# A nanobody against a Microbulbifer DUF930 protein

The surface this nanobody covers lies on a DUF930 domain-containing protein from Microbulbifer. It spans helices, strands and connecting loops, and mixes exposed hydrophobic side chains with acidic and basic ones. All structures and binding outcomes here are computed predictions, not assay results.

Target sequence: MLHAPTAVVRFSLPLLAVLALSAWTRAADETVGEPQLSAAQTKVVEEQIAGLKSAEGRQLASKWSNAKKVAEVMCQPLALETLRARVPGTDRVFLGTEDQGTLTLSSNRLLSGRGELRLGNDWREFLFDCHLDPDTGKATAFRVTFEER

Starting nanobody: QVQLVETGGGLVQAGGSLRLSCAASGRTFSKYNMAWFRQAPGTEREFVALIMRRGETVYADSVKGRFVISRDNDKNMAYLQMNSLKSEDTAIYYCGALRSGFQLYILDPSEQDYWGQGTQVTVSS

The two are predicted to dock like this:
Amino acid sequence: MLHAPTAVVRFSLPLLAVLALSAWTRAADETVGEPQLSAAQTKVVEEQIAGLKSAEGRQLASKWSNAKKVAEVMCQPLALETLRARVPGTDRVFLGTEDQGTLTLSSNRLLSGRGELRLGNDWREFLFDCHLDPDTGKATAFRVTFEER
Amino acid sequence: QVQLVETGGGLVQAGGSLRLSCAASGRTFSKYNMAWFRQAPGTEREFVALIMRRGETVYADSVKGRFVISRDNDKNMAYLQMNSLKSEDTAIYYCGALRSGFQLYILDPSEQDYWGQGTQVTVSS
Repeated sequence: MLHAPTAVVRFSLPLLAVLALSAWTRAADETVGEPQLSAAQTKVVEEQIAGLKSAEGRQLASKWSNAKKVAEVMCQPLALETLRARVPGTDRVFLGTEDQGTLTLSSNRLLSGRGELRLGNDWREFLFDCHLDPDTGKATAFRVTFEER
Repeated sequence: QVQLVETGGGLVQAGGSLRLSCAASGRTFSKYNMAWFRQAPGTEREFVALIMRRGETVYADSVKGRFVISRDNDKNMAYLQMNSLKSEDTAIYYCGALRSGFQLYILDPSEQDYWGQGTQVTVSS
């Protein structure tokens, strides 16, 4: 005979309460975030954003996730160089989109995601890994895999 | 590729309103950020308003509260509602499009993928 009719309190309360309070809560999901950038990486990102000509552009970029900041500031120059070599005629490269889940900063050493390149009138999607050096704030390697259509 | 055509320009008295339209050709309009820029004679093309493909908007300080950018992805249209017009709003207005992906220089005229040919707006005092 049970002193409590709800066994859910014994196991789901610790799991739900811990996960809900530490990892589950909707507010904590916004703060359970991306890896922190190093001091050198932060400096590079902040200098580039501060150098934008338009105040509106600076405000937009300041609100980016760390993944998007790394993509635009650290990975983009190497990505463009790499894609131009792989696909001659490439004139645009985008790393991530406004869609959720297209960029993942796994650590301050690795950004992975989805991107697109422009070749003439065509856009081609790709997957990428961008390796980062936290001591210099630079990208050190950019690797591309093209998706089948 | 995308072709853009602006309409709705004209002559209006200060304090009046105009609505500009930008018609886009192509099936992938929903993948573009759409922007309005303007250029007065002897000046550089300047940013006016942006609407991103998912709907976030940005305005130049000089037009905030007076202009409203919008889009209709079903009709391949972007719009600029211009209210409380001033003589300094006189310019050729251009619709620009930038494929998806936030870039550091998204508001720079040189970073737009496609342009319309422009429509004249003249505000008389």

Residues are numbered sequentially along each chain, not by an antibody scheme. Every swap is in the binder, and each mutant is made from and compared with the best design so far, initially the starting nanobody.

## CDR3 across the helices and strands

Does L104F+Y105T+D113N gain or lose affinity? It is predicted to lose a great deal. In the starting CDR3, Leu104 nestles against target Leu52, Trp64 and Val73, Tyr105 leans on target Leu52, and Asp113 forms salt bridges with target Arg92 and Arg118. The mutant has no reliable pose. Reshaping the hydrophobic contact and removing the negative charge could each contribute.

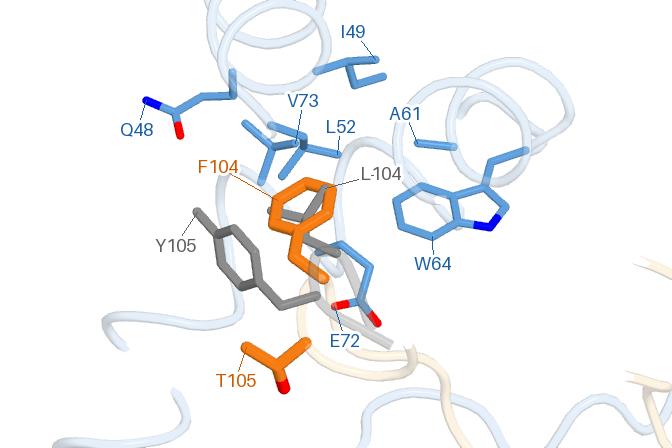
L104F+Y105T near target Leu52, Trp64 and Val73, with old side chains gray, new ones orange and target residues blue. Dashes in these pictures mark polar contacts in a single prediction; the text counts only contacts that most of the models share.

Is Q103L+L107H+E111Q an improvement or a regression? A predicted regression, with no dependable placement. In CDR3, Gln103 hydrogen-bonds to target Arg92, Glu111 pairs with the same arginine, and Leu107 rests on target Glu56 and Gly57. The swaps remove a polar side chain and a charge suited to arginine, and put a polar ring at a packing position.

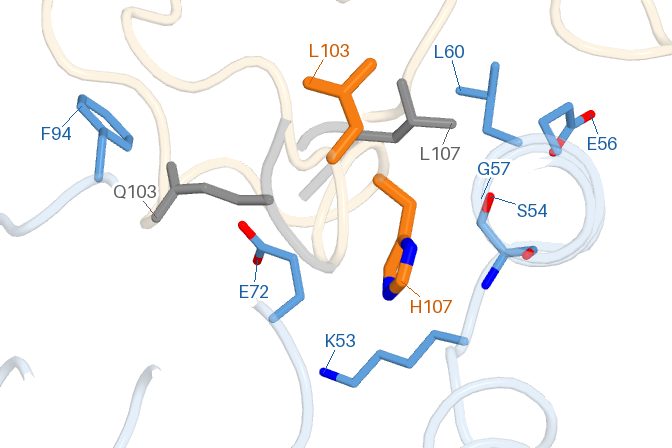
Q103L+L107H overlaid on the earlier pose, near target Glu56, Gly57 and Phe94.

What is the verdict on F102R+L107G+Q112I? Detrimental, by prediction. Binder Phe102 lies against target Leu60, Trp64 and Lys68, a largely greasy, partly positive setting that probably suits arginine poorly. Glycine strips away the binder's Leu107 side chain, while its Gln112 only grazes target Arg92. The model cannot place the mutant with confidence.

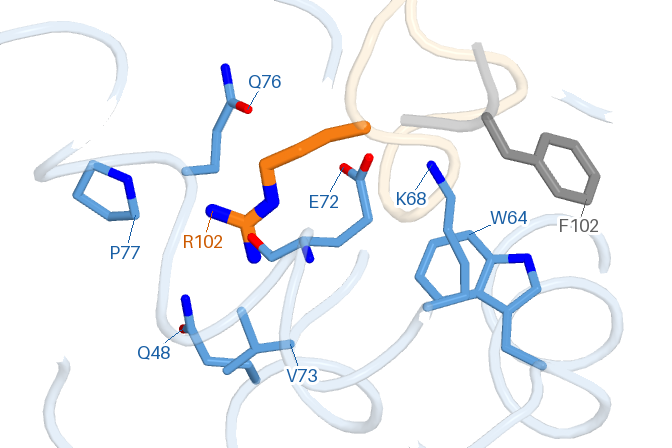
F102R overlaid on the earlier pose, near target Trp64, Lys68 and Glu72.

How is binding affected by G101L+L107I? Negatively, in the model, and the pose becomes uncertain. Binder Gly101 skims target Lys68, Phe94 and Gly96, so leucine may crowd them or restrict CDR3. Isoleucine keeps binder position 107 hydrophobic but branches closer to the backbone. Either swap could be responsible.

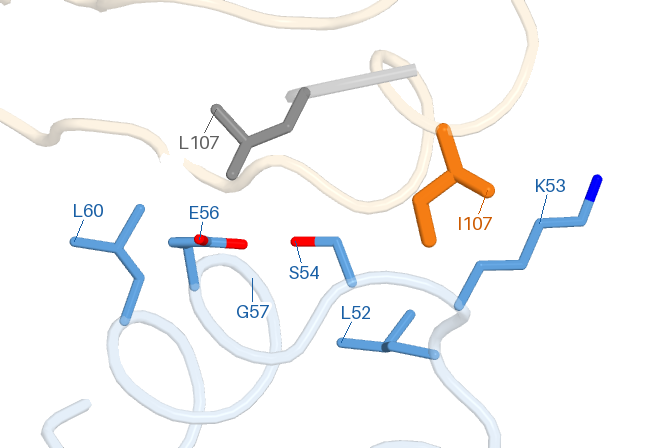
L107I overlaid on the earlier pose, near target Ser54, Glu56 and Gly57.

Would you expect L50Y+S100L+D113S to destabilize the complex? Yes, it is predicted to be much less stable, with no trustworthy pose. Leu50 in CDR2 and Ser100 in CDR3 only brush target Leu60 and Phe94, respectively, and both grow larger. Serine also lacks the charge with which binder Asp113 engages the two target arginines, one plausible cost among several.

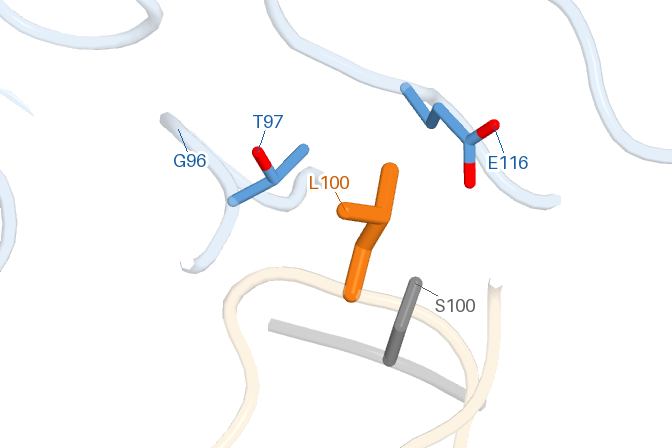
S100L near target Gly96, Thr97 and Glu116.

Is L98F+R99L+F102L tolerated without loss of affinity? No, predicted affinity falls. Arg99 in CDR3 lies on target Phe94 and Trp123 and makes a salt bridge with Glu116, which leucine cannot do. The binder also loses its Phe102 ring and gains bulk at Leu98, which just reaches target Arg92. No credible pose shows which matters most.

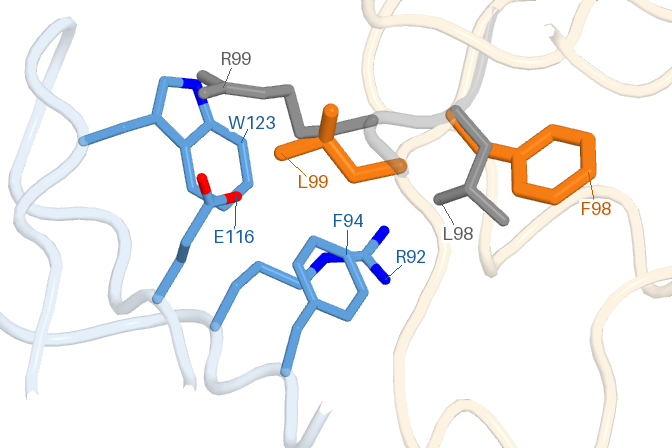
L98F+R99L overlaid on the earlier pose, near target Phe94, Glu116 and Trp123.

Does F102L+L104V gain or lose affinity? It is computed to lose affinity, and its placement is unresolved. Both swaps keep hydrophobic character but shrink binder side chains that meet target Trp64, suggesting that this patch needs filling as well as greasiness. The starting nanobody remains the best design so far.

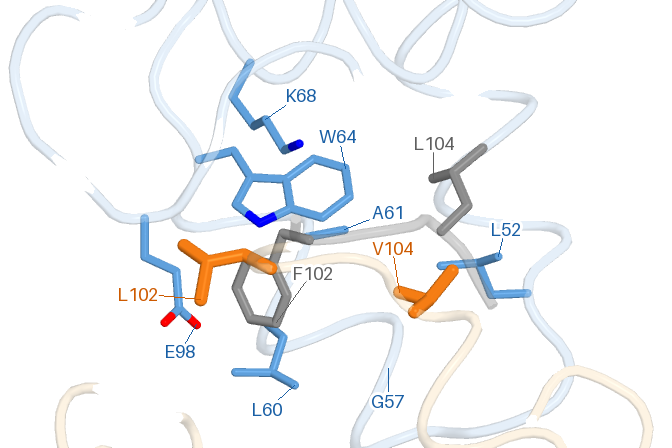
F102L+L104V overlaid on the earlier pose, near target Leu52, Leu60 and Trp64.

## CDR2 and the target's Phe94 face

Is M52F+R99H+S100N an improvement or a regression? A predicted improvement, and all three swaps carry forward. In CDR2, Met52 touches target Glu98, whereas Phe52 reaches the hydrophobic Leu60. Binder His99 keeps arginine's packing on target Phe94 and Trp123 but gives up the bridge to Glu116, which binder Lys31 now supplies. Binder Asn100, like serine, hardly meets target Phe94. The new hydrophobic contact may help, though no swap is isolated.

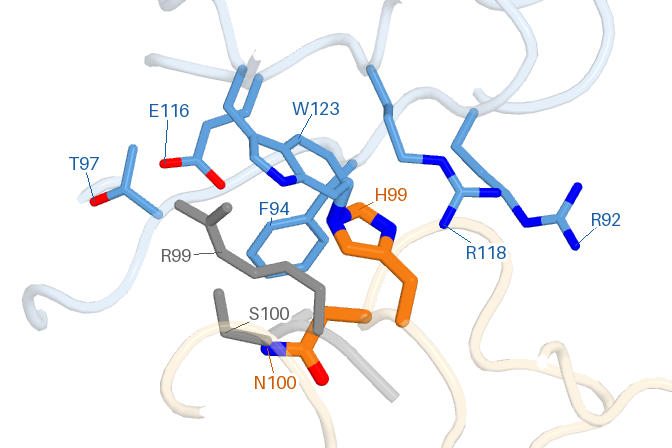
R99H+S100N near target Phe94, Glu116 and Trp123.

What is the verdict on R53P+Q103I+Y105N? Beneficial, by prediction, so this becomes the best design so far. Binder Gln103, by now against target Trp64, gives way to an isoleucine that packs on Phe94, a natural hydrophobic partner. Binder Leu98 joins it there, and His99 gains a hydrogen bond to target Glu116. These gains may outweigh what the other swaps surrender: binder Arg53's salt bridge to target Glu116 and packing on Glu98, and binder Tyr105's hydrogen bond to target Gln48 and packing on Leu52.

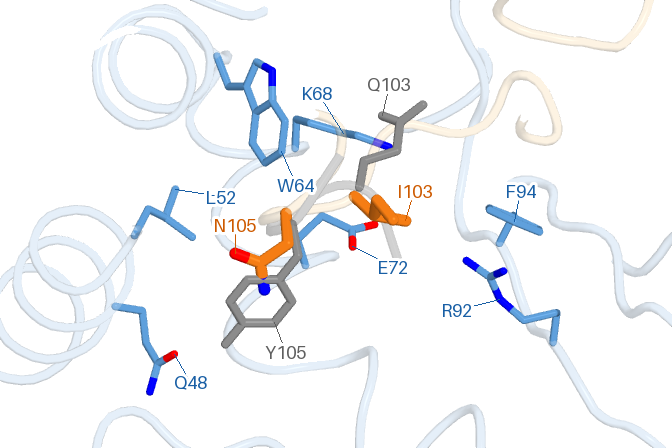
Q103I+Y105N near target Gln48, Leu52, Trp64 and Phe94.

## The Gly57 helix and the Gly96 loop

How is binding affected by L107S? Very negatively, according to the prediction, with no reliable pose left. This lone swap replaces the binder leucine covering target Glu56 and Gly57. Glycine leaves the helix surface exposed, and a small polar serine probably cannot cover it as leucine does.

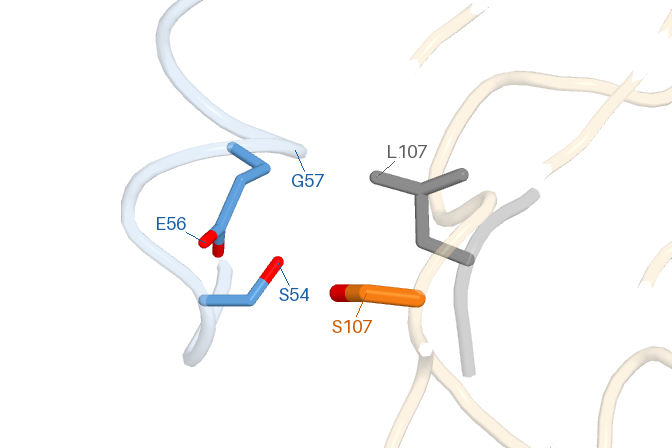
L107S overlaid on the earlier pose, near target Ser54, Glu56 and Gly57.

Would you expect N33T to destabilize the complex? No, the model finds it stabilized, and the swap is kept. Neither side chain at this CDR1 position makes steady target contact. However, binder Asn100 now packs on target Phe94 and hydrogen-bonds to Glu116 and the Gly96 backbone, while the bridge from binder Lys31 and some packing by His99 and Leu104 disappear. Threonine may act indirectly by repositioning CDR3.

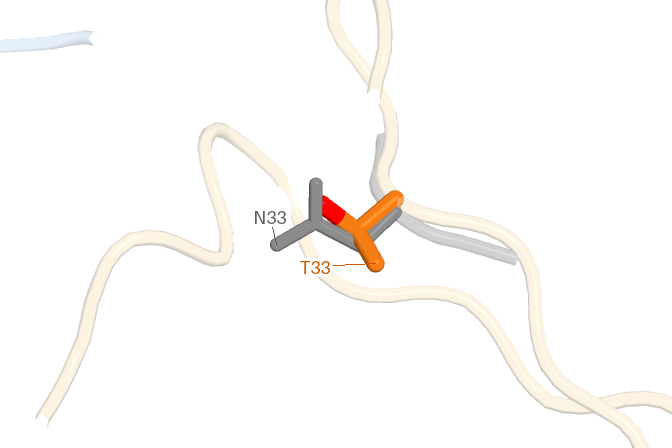
N33T, with no target residue close enough to be drawn.

Is N100S tolerated without loss of affinity? No, the predicted loss is large. Restoring the binder's original serine removes Asn100's contacts with target Phe94, Gly96 and Glu116. Binder Lys31, Tyr32 and His99 pick up contacts, but these do not compensate. Asparagine's longer reach and hydrogen-bonding amide appear to matter in this arrangement.

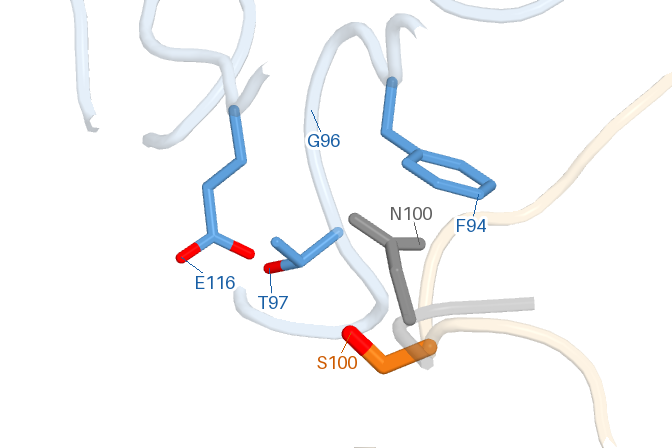
N100S near target Phe94, Gly96 and Glu116.

## The acidic loop and the helical edge

Does P53R gain or lose affinity? Neither; predicted affinity is about the same, and proline stays. Binder Pro53 scarcely reaches target Glu98, whereas arginine packs on Thr97 and Glu98 and forms salt bridges with Glu98 and Asp99. The contacts do not explain the tie, though exposed salt bridges often gain little over interactions with water.

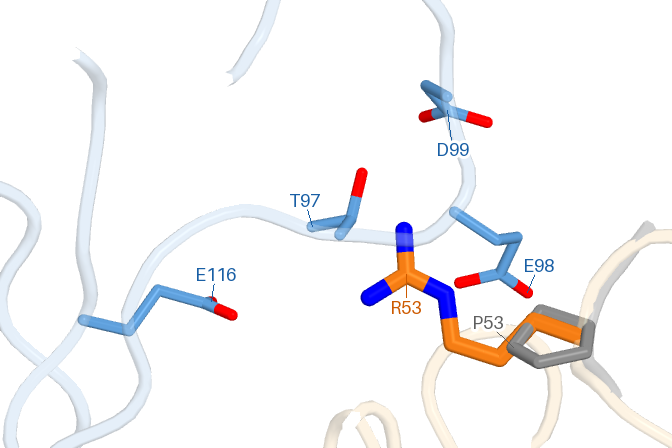
P53R near target Thr97, Glu98 and Asp99.

Is F52K+P53Y+D113W an improvement or a regression? A large predicted regression, without a dependable pose. Lysine replaces the binder ring lying on target Leu60 and Glu98, tyrosine adds bulk to CDR2, and tryptophan cannot form salt bridges with target Arg92 and Arg118. Every mutant lacking binder Asp113 fares much worse, although each carries other swaps too.

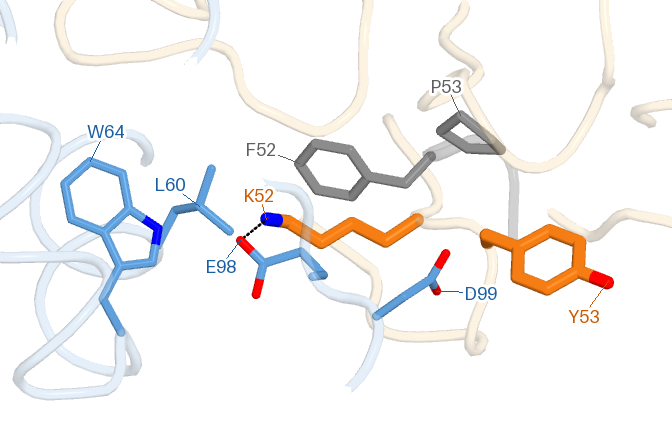
F52K+P53Y near target Leu60, Glu98 and Asp99.

What is the verdict on G55E+L107E? Strongly detrimental, in the model. Binder Glu107 hydrogen-bonds to target Ser54 but abandons leucine's packing on Glu56 and Gly57. In CDR2, Gly55 grazes target Glu98, while Glu55 finds no steady partner. Binder Arg54 and Asp61 also lose backbone hydrogen bonds. Added negative charge near acidic target residues may compound the lost packing.

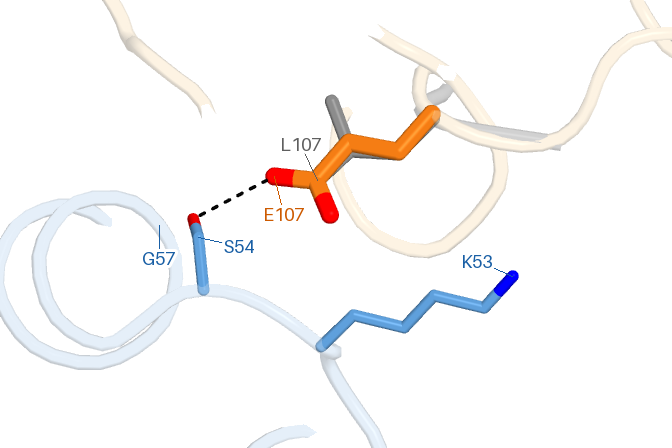
L107E near target Lys53, Ser54 and Gly57, with the old binder overlaid on the new pose.

How is binding affected by I103L? The predicted effect is sharply negative. Both binder side chains pack on target Phe94, so that contact alone does not explain it. Elsewhere, binder Phe52 and Val58 come away from target Leu60, suggesting that isoleucine's branching helps set how the whole nanobody sits.

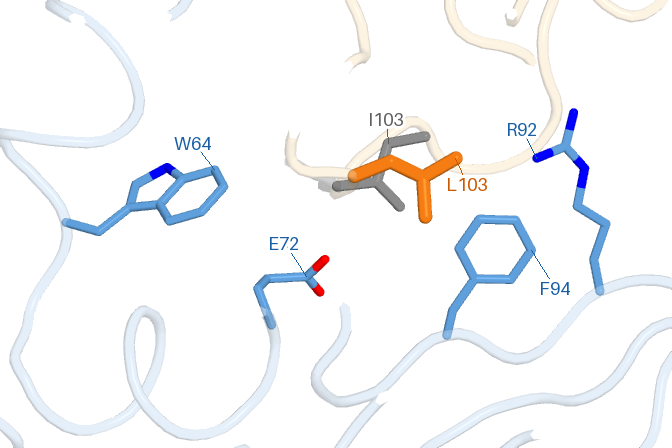
I103L near target Trp64, Arg92 and Phe94.

Would you expect I106V+Q112F to destabilize the complex? No, it is predicted to be more stable, and both swaps are kept. In CDR3, Val106 only brushes target Leu60, as isoleucine does, and position 112 has no steady contact before or after. Framework Asp61 gains packing on target Glu56, but the contacts offer no clear explanation.

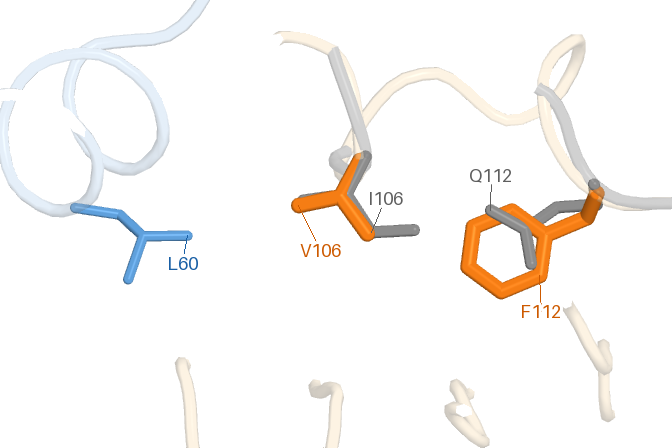
I106V+Q112F near target Leu60.

## The whole interface

The best design overall carries N33T+M52F+R53P+R99H+S100N+Q103I+Y105N+I106V+Q112F. It has a confidently modelled interface and is predicted to bind far better than the starting nanobody.

Final sequence: QVQLVETGGGLVQAGGSLRLSCAASGRTFSKYTMAWFRQAPGTEREFVALIFPRGETVYADSVKGRFVISRDNDKNMAYLQMNSLKSEDTAIYYCGALHNGFILNVLDPSEFDYWGQGTQVTVSS

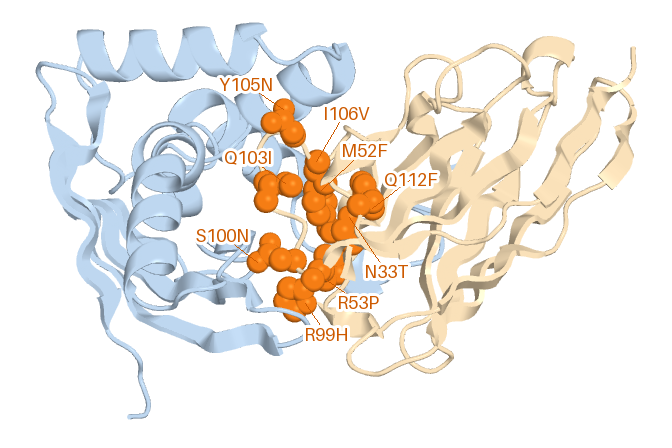
The final complex, with the target pale blue, the binder pale orange and side chains that differ from the start as orange spheres.

The clearest preferences in the predictions come from single swaps. They favor binder Leu107 over target Glu56 and Gly57, Ile103 on target Phe94, and Asn100 bonding to target Gly96 and Glu116, with Thr33 as likely indirect support. Binder position 53 accepts proline or arginine about equally.

With less certainty, because the swaps come in groups, they favor substantial hydrophobic side chains at binder Phe52, on target Leu60; Phe102, along target Lys68, Thr97 and Glu98; and Leu104, against target Leu52 and Trp64. They also favor His99 beside target Glu116 and Trp123, and acidic Glu111 and Asp113 facing target Arg92, with Asp113 also reaching Arg118.

The binder changes to avoid, on these predictions, are serine at 100, leucine at 103, small or polar residues at 107, shrinking 102 and 104 together, and removing the acids opposite the target's arginines.